# Designing a minibinder against a polymerase nucleotidyl transferase domain-containing protein

Target sequence: MRDIGREDLLKELAALQPILERDGVFHMQLFGSRARGDNRADSDVDVLIDVDPDRKFSLFDMAGVYGHIEDRLGLESSVVVRRYTPDDFIDRILLDAIPVF

Starting minibinder: SNLSDDEKKKLLKRMLRAAFVLFKQQGFENPEIAEEIEKFADKFVEAGSDEEKLEVIKDLKKYLEKNKDIVPDYIAERLAEIFREFLEFLKNN

In silico complex, binder last:
């Protein structure tokens, strides 16, 4: 099980930018316990993404994002797509979110 | 493309996890249901024919009906739809 610190996690996630941009992901933020720094070693990687509104972004596309994160980090992830998410939930996420790209 | 069974299982499970994140945003979170649905994903991929895969979907729908006091209809309908969408994906790829 990989024990990664927040700074290294942000670098690893940022390295995915070229691949994720091809899939229509143009912004990513880290949130949750790993952004706050109160995570366990096995905590999920929680990310909020912005996707191109002019493109269809299906569950197949979302599965791709999960795959890129998990293959690079060896950790499970939770991916929240901003435009599919109620504003009040987004407001709570943004309280502790850290920009990745 | 010719995905291996492991790759098919990973893809379907990632689709299901994405769906459960969306369900959580709508007020539904049940780890025990999510775990059982992932077992259905394994059975679905392991089924050898399209007809056997349809039987797994039928079994999934029976499971969800037995748990209708826990799982809202819109969740149950969306879960069955995900498996049907994946079946169509497999037929076309």
């Amino acid at each position: 099980m990989r024990d990664i610190g927040r700074e290294d996690l942000l670098k690893e996630l940022a390295a995915l930018q070229p691949i994720l941009e091809r899939d229509g992901v143009f912004h990513m933020q880290l949130f949750g316990s790993r952004a706050r720094g109160d995570n366990r070693a096995d905590s999920d990687v929680d990310v909020l993404i912005d996707v191109d509104p002019d493109r269809k972004f299906s569950l197949f596309d979302m599965a791709g994002v999960y795959g890129h994160i998990e293959d690079r980090l060896g950790l499970e992830s939770s991916v929240v797509v901003r435009r599919y998410t109620p504003d009040d939930f987004i407001d709570r996420i943004l309280l502790d979110a850290i920009p990745v790209f | 493309s010719n995905l291996s069974d492991d790759e098919k299982k990973k893809l379907l499970k990632r689709m299901l996890r994405a769906a459960f994140v969306l369900f959580k945003q709508q007020g539904f979170e049940n780890p025990e249901i999510a775990e059982e649905i992932e077992k259905f994903a394994d059975k679905f991929v392991e089924a050898g024919s399209d007809e056997e895969k349809l039987e797994v979907i039928k079994d999934l729908k029976k499971y969800l009906e037995k748990n209708k006091d826990i799982v809202p209809d819109y969740i149950a309908e969306r879960l069955a739809e995900i498996f049907r969408e994946f079946l169509e994906f497999l037929k076309n790829n």

The site combined a helical stretch of the target, from L59 to D71, with nearby strand and loop residues and the helix carrying Y84 and F89. Binder helix 1 made most of the starting contacts: R14 lay against target A63, Y66 and G67 and formed salt bridges with E70 and D71, while M15 and A18 covered target L59, F60 and M62. Helix 4 added hydrophobic contacts with target L59 and F60.

All structures and binding effects here are model predictions, and experiments might show otherwise. Every substitution is in the binder, and "the parent" means the best design up to that point.

## 1. L11W and V21L

Versus the parent, this helix 1 mutant was predicted to be the weaker binder. The larger W11 packed against target F60, but L21 brushed only target Y66 and V79, where valine had also reached S78 and V80. Binder Q25 lost target F89, so the added bulk may have disturbed the fit farther along the helix.

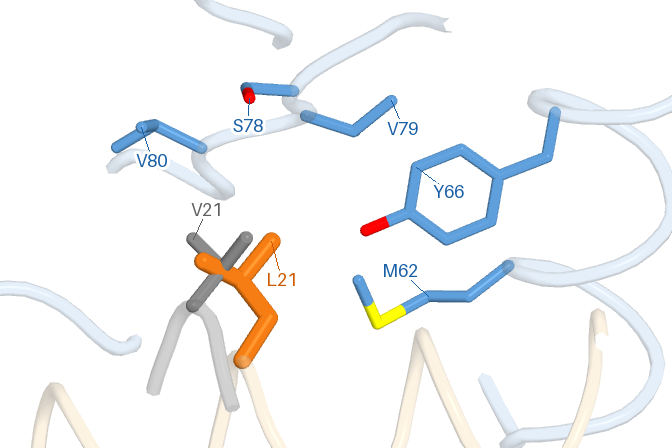
V21L near target Y66, S78, V79 and V80, with the old side chain gray, the new one orange and target residues blue. In every panel, a dashed line is a polar contact in that particular model; the discussion ignores those that don't recur across predictions.

## 2. R14H and I82M

Once R14H and I82M were made, the binder was expected to grip far more loosely, and no reliable pose emerged. Histidine is shorter than arginine and mostly uncharged, a poor match for target E70 and D71. However, helix 4's contact with target L59 was altered too, so the cause was unresolved.

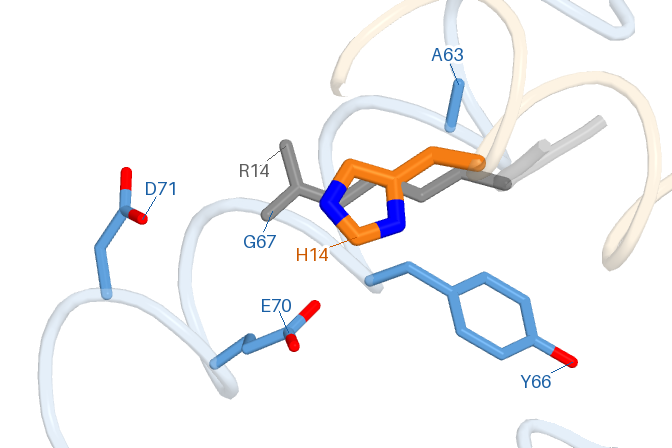
R14H beside target Y66, E70 and D71.

## 3. A19E and V21I

Predicted binding strength was far lower than the parent's, with no dependable placement. A19 had grazed target L59, a hydrophobic neighbor unlikely to welcome a charge. I21 also added bulk near the target's S78–V80 strand.

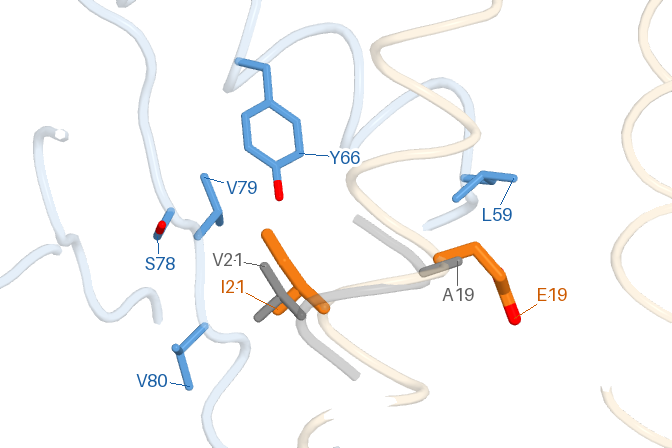
V21I and A19E near target L59, Y66 and V80.

## 4. L11I, A18I and Q25N

With these substitutions, the modelled binder held the target far less firmly and had no trustworthy pose. A18 had rested on target M62, where a branched isoleucine may not fit, though reshaping L11 or shortening Q25 could also have mattered.

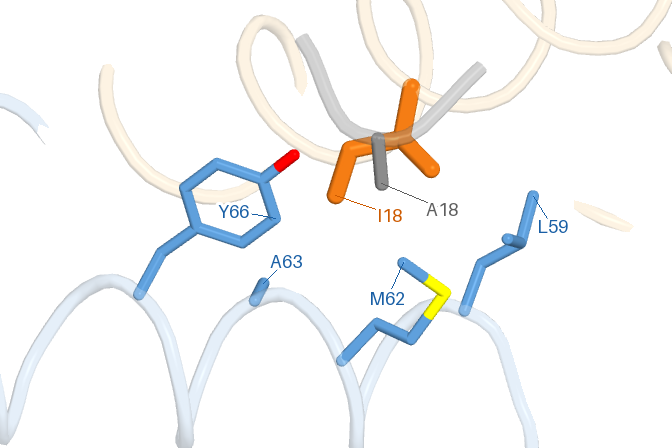
A18I beside target L59, M62 and Y66.

## 5. L22Q, Q25A and R78M

Here the substitutions greatly raised predicted binding, and the mutant became the parent. L22 had only skimmed target L59, whereas the amide of Q22 hydrogen-bonded to target T85 and the backbone of V81 and Y84. A25 kept the contact with target F89, binder V21 settled against target S78, and M78 in helix 4 made no lasting contact. The new hydrogen bonds were a plausible, unproven explanation.

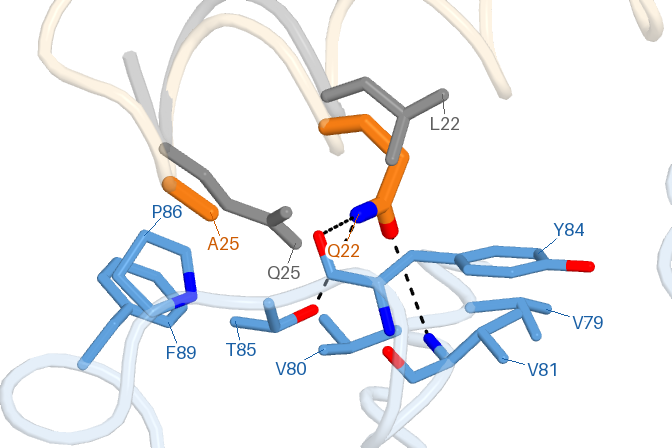
Q25A and L22Q near target V81, Y84, T85 and F89.

## 6. Q26L and F89K

The mutant was probably a weaker binder than the parent. L26 still lay against target P86, and binder K89 against target F60. The contacts did not explain the decline, although lysine would be expected to partner an aromatic ring less well than phenylalanine did.

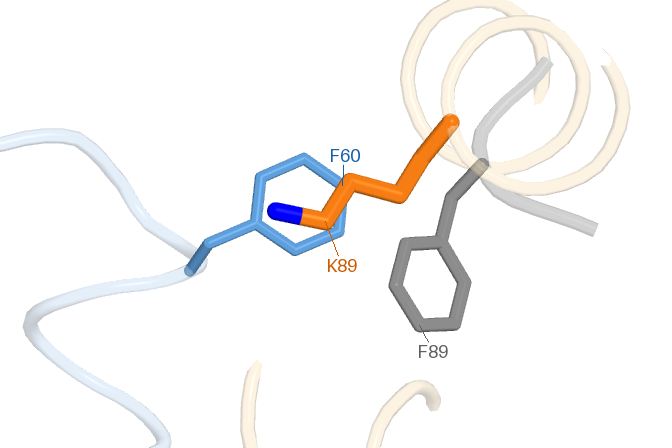
Binder F89K beside target F60.

## 7. A25G and Q26Y

Once A25G and Q26Y were made, the predicted grip tightened, and both were carried forward. Y26 retained glutamine's packing on target P86 and added a hydrogen bond to the backbone of target Y84. G25 only grazed target P86 and F89, perhaps making room for the ring. Binder V21 gained target V80, while binder R17 and Q22 lost backbone hydrogen bonds to target S77 and Y84, respectively.

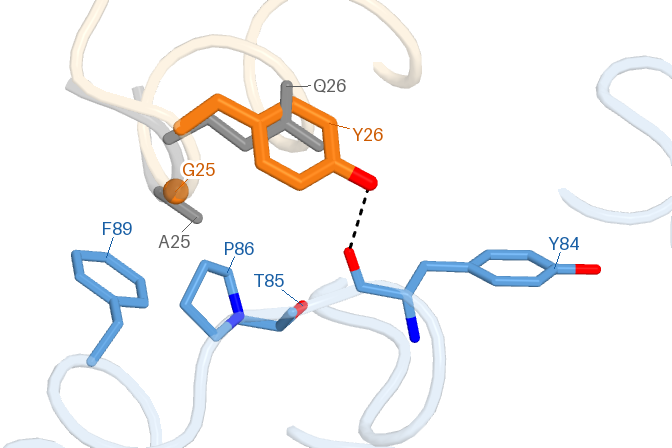
A25G and Q26Y near target Y84, P86 and F89.

## 8. R14F, G25Q and E29Y

Computed binding strength fell far below the parent's, and the pose was uncertain. Phenylalanine could not replace R14's salt bridges to target E70 and D71, a likely cost. Q25 also restored bulk near target P86, while loop position 29 had made no stable contact to lose.

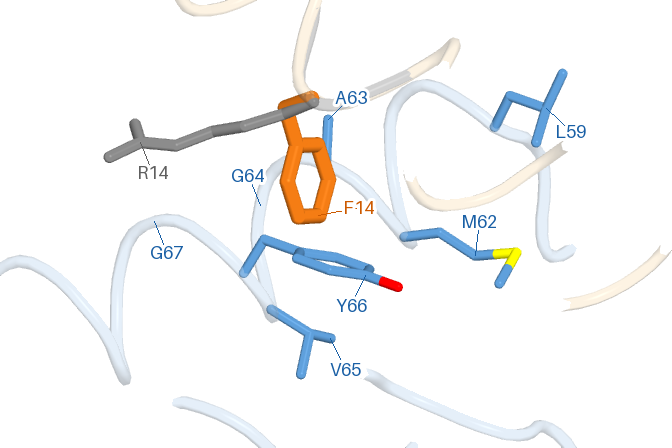
R14F laid onto the earlier design's pose, near target A63, Y66 and G67.

## 9. M15L and K24R

With this pair, the binder was predicted to hold far less firmly, without a reliable pose. M15 had packed against target L59 and F60, and K24 against target F89. Both substitutions were chemically conservative, suggesting that exact shape mattered at one or both positions.

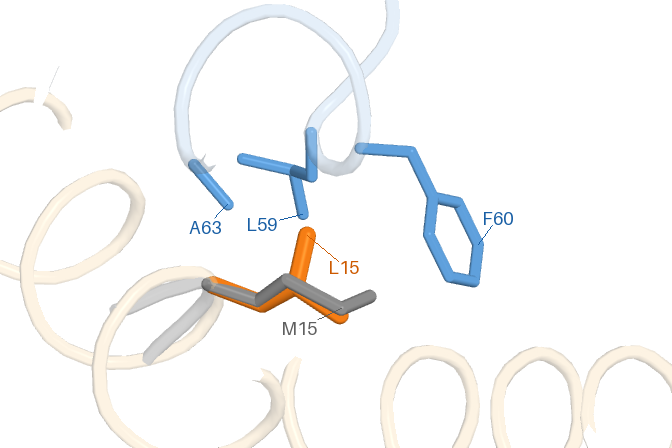
M15L laid onto the earlier design's pose, near target L59, F60 and A63.

## 10. V21M, Q22F and G25V

Here predicted binding stayed about level, and the parent was kept. V25 packed against target T85, P86 and F89, improving on glycine's light touch. However, M21 kept target V80 but lost S78, and F22 traded packing on target M62 for a glancing contact with Y84. Gains and losses may have cancelled.

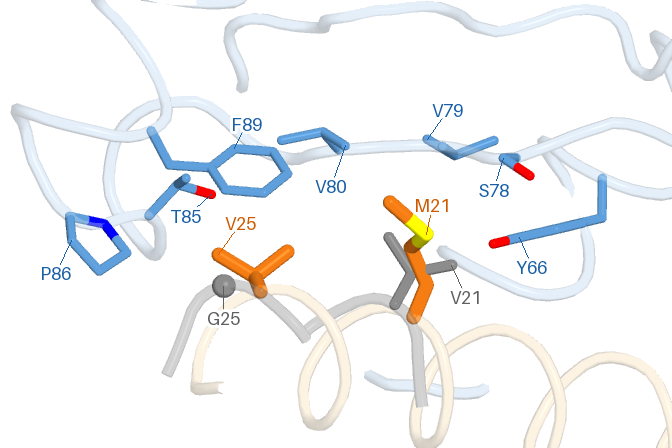
V21M and G25V near target S78, V80, P86 and F89.

## 11. R14H, Y26N and I82S

Versus the parent, this was probably the weaker binder. H14 kept arginine's packing but replaced its salt bridges with a hydrogen bond to target E70. N26 and S82 preserved their predecessors' contacts with smaller side chains, and binder V21 lost target V80. New salt bridges from binder K10, K13 and R17 apparently did not compensate.

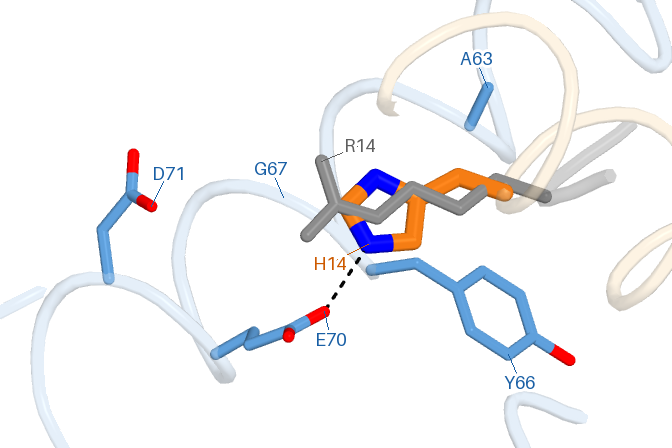
R14H against target A63, Y66, E70 and D71.

## 12. L11M, Q22M and Y26D

Once these were made, the expected grip was far looser. M11 still packed on target F60, but M22 left target M62 and only brushed L59 and Y84. D26 lost the bond to the target Y84 backbone and scarcely reached P86, while binder A18 lost target Y66. A short, charged side chain seemed a poor substitute for tyrosine.

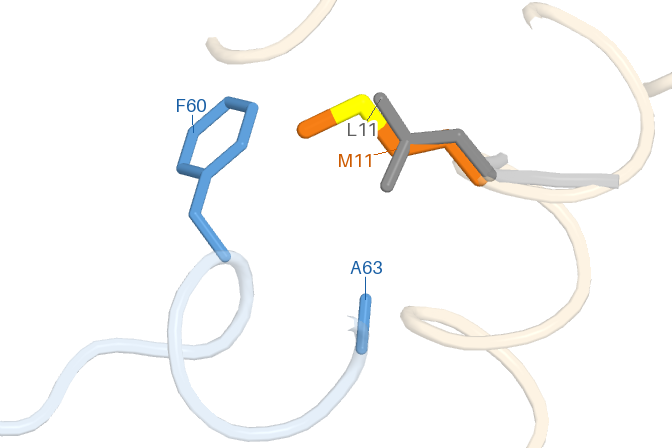
L11M beside target F60 and A63.

## 13. R17V and V21A

Predicted binding strength was far below the parent's, with no credible pose. Valine could not maintain R17's salt bridge, by then with target E76, and alanine offered less surface to target S78 and V80. Either loss could have unseated helix 1.

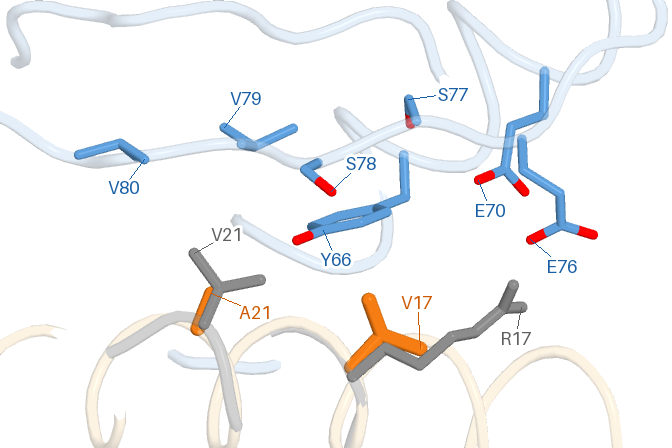
V21A and R17V laid onto the earlier design's pose, near target E76, S78 and V80.

## 14. A18E, E85A and F86V

With these substitutions, the modelled hold was far weaker and the placement unreliable. E18 brought a charge to where alanine had nestled against target M62 and Y66. In helix 4, V86 removed a ring that had packed on target F60, which E85 had only grazed.

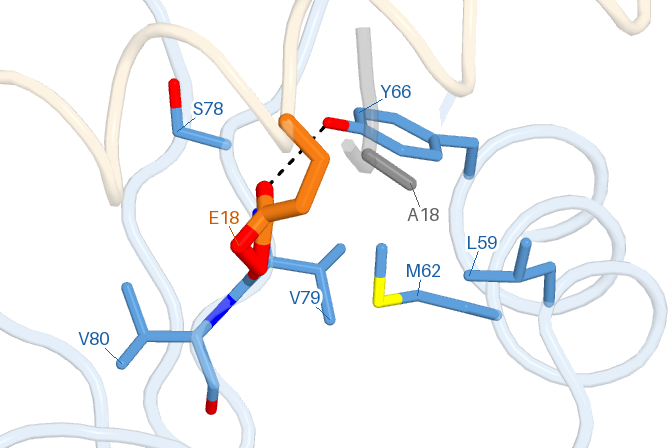
A18E near target L59, M62 and Y66.

## 15. V21A and Y26F

Here predicted binding dropped sharply, and the pose shifted. A21 gave up packing on target S78 and V80 for faint contacts with Y66, S77 and S78. F26, lacking tyrosine's hydroxyl, no longer engaged target Y84 or P86. Binder R17 also lost its salt bridge to target E76.

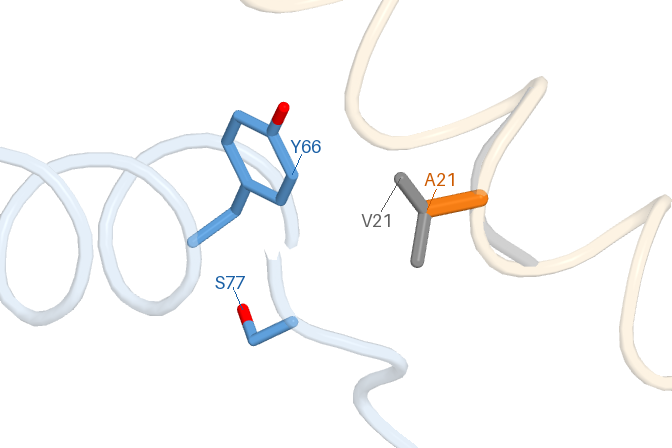
V21A near target Y66 and S77, with the old binder laid onto the new pose.

## 16. M15I, A18S and F23I

The mutant was predicted to be far weaker than the parent. In a shifted pose, I15 kept target L59 but lost F60, as did binder L11 lose F60. S18 exchanged hydrophobic packing for hydrogen bonds to target Y66 and the V79 backbone, and I23 just reached target F89. The new polar contacts apparently could not repay the lost packing.

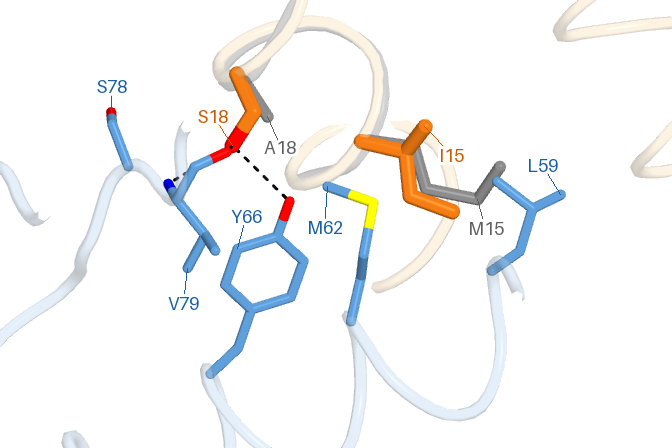
A18S and M15I near target L59, M62, Y66 and V79, with the old binder laid onto the new pose.

## 17. A18S and G25Q

Once this pair was introduced, the computed grip was far looser and the binder moved. S18 kept target Y66 but lost M62, while Q25 left target P86 and F89 for D46 and S78. Binder V21 lost target V80, and R17 lost target E76, suggesting that helix 1 had slipped out of register.

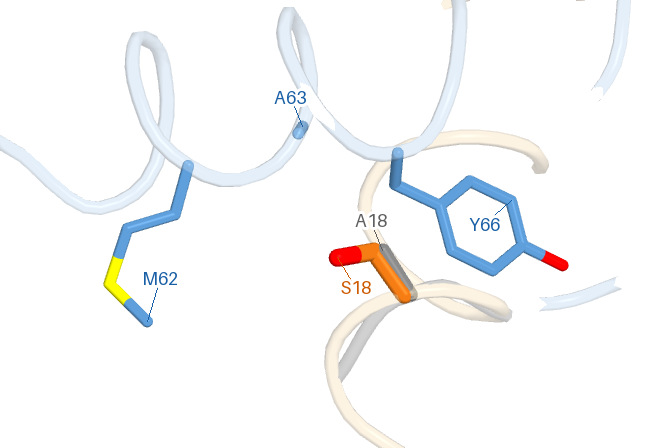
A18S near target M62, A63 and Y66, with the old binder laid onto the new pose.

## What this target wants

The best design was mutant 7, carrying L22Q, Q25G, Q26Y and R78M relative to the start. It was predicted to bind far better than the starting design, with a confidently modelled interface.

Final sequence: SNLSDDEKKKLLKRMLRAAFVQFKGYGFENPEIAEEIEKFADKFVEAGSDEEKLEVIKDLKKYLEKNKDIVPDYIAEMLAEIFREFLEFLKNN

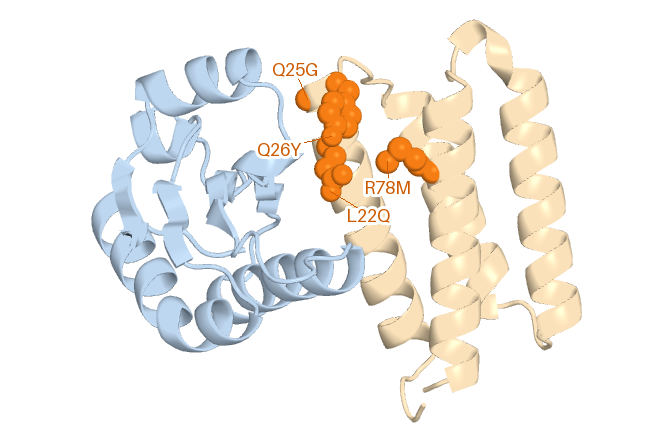
The final complex, with the target pale blue, the binder pale orange and side chains that differ from the start as orange spheres.

The predictions favored hydrophobic cover for target L59 and F60, supplied by binder L11, M15, I82, F86 and F89. They favored arginine at binder position 14, facing target E70 and D71, and at 17, facing E76. Small, nonpolar A18 suited target M62 and Y66, with Q22 also resting on M62, and V21 fitted target S78 and V80. Farther along, binder K24 lay against target F89, and Y26 combined packing on target P86 with a bond to the Y84 backbone.

The predictions disfavored mutants that removed either arginine, replaced M15, made position 18 larger or polar, shrank V21, or gave up Y26 or the helix 4 phenylalanines. Because substitutions always came in groups, these preferences remained inferences about individual positions.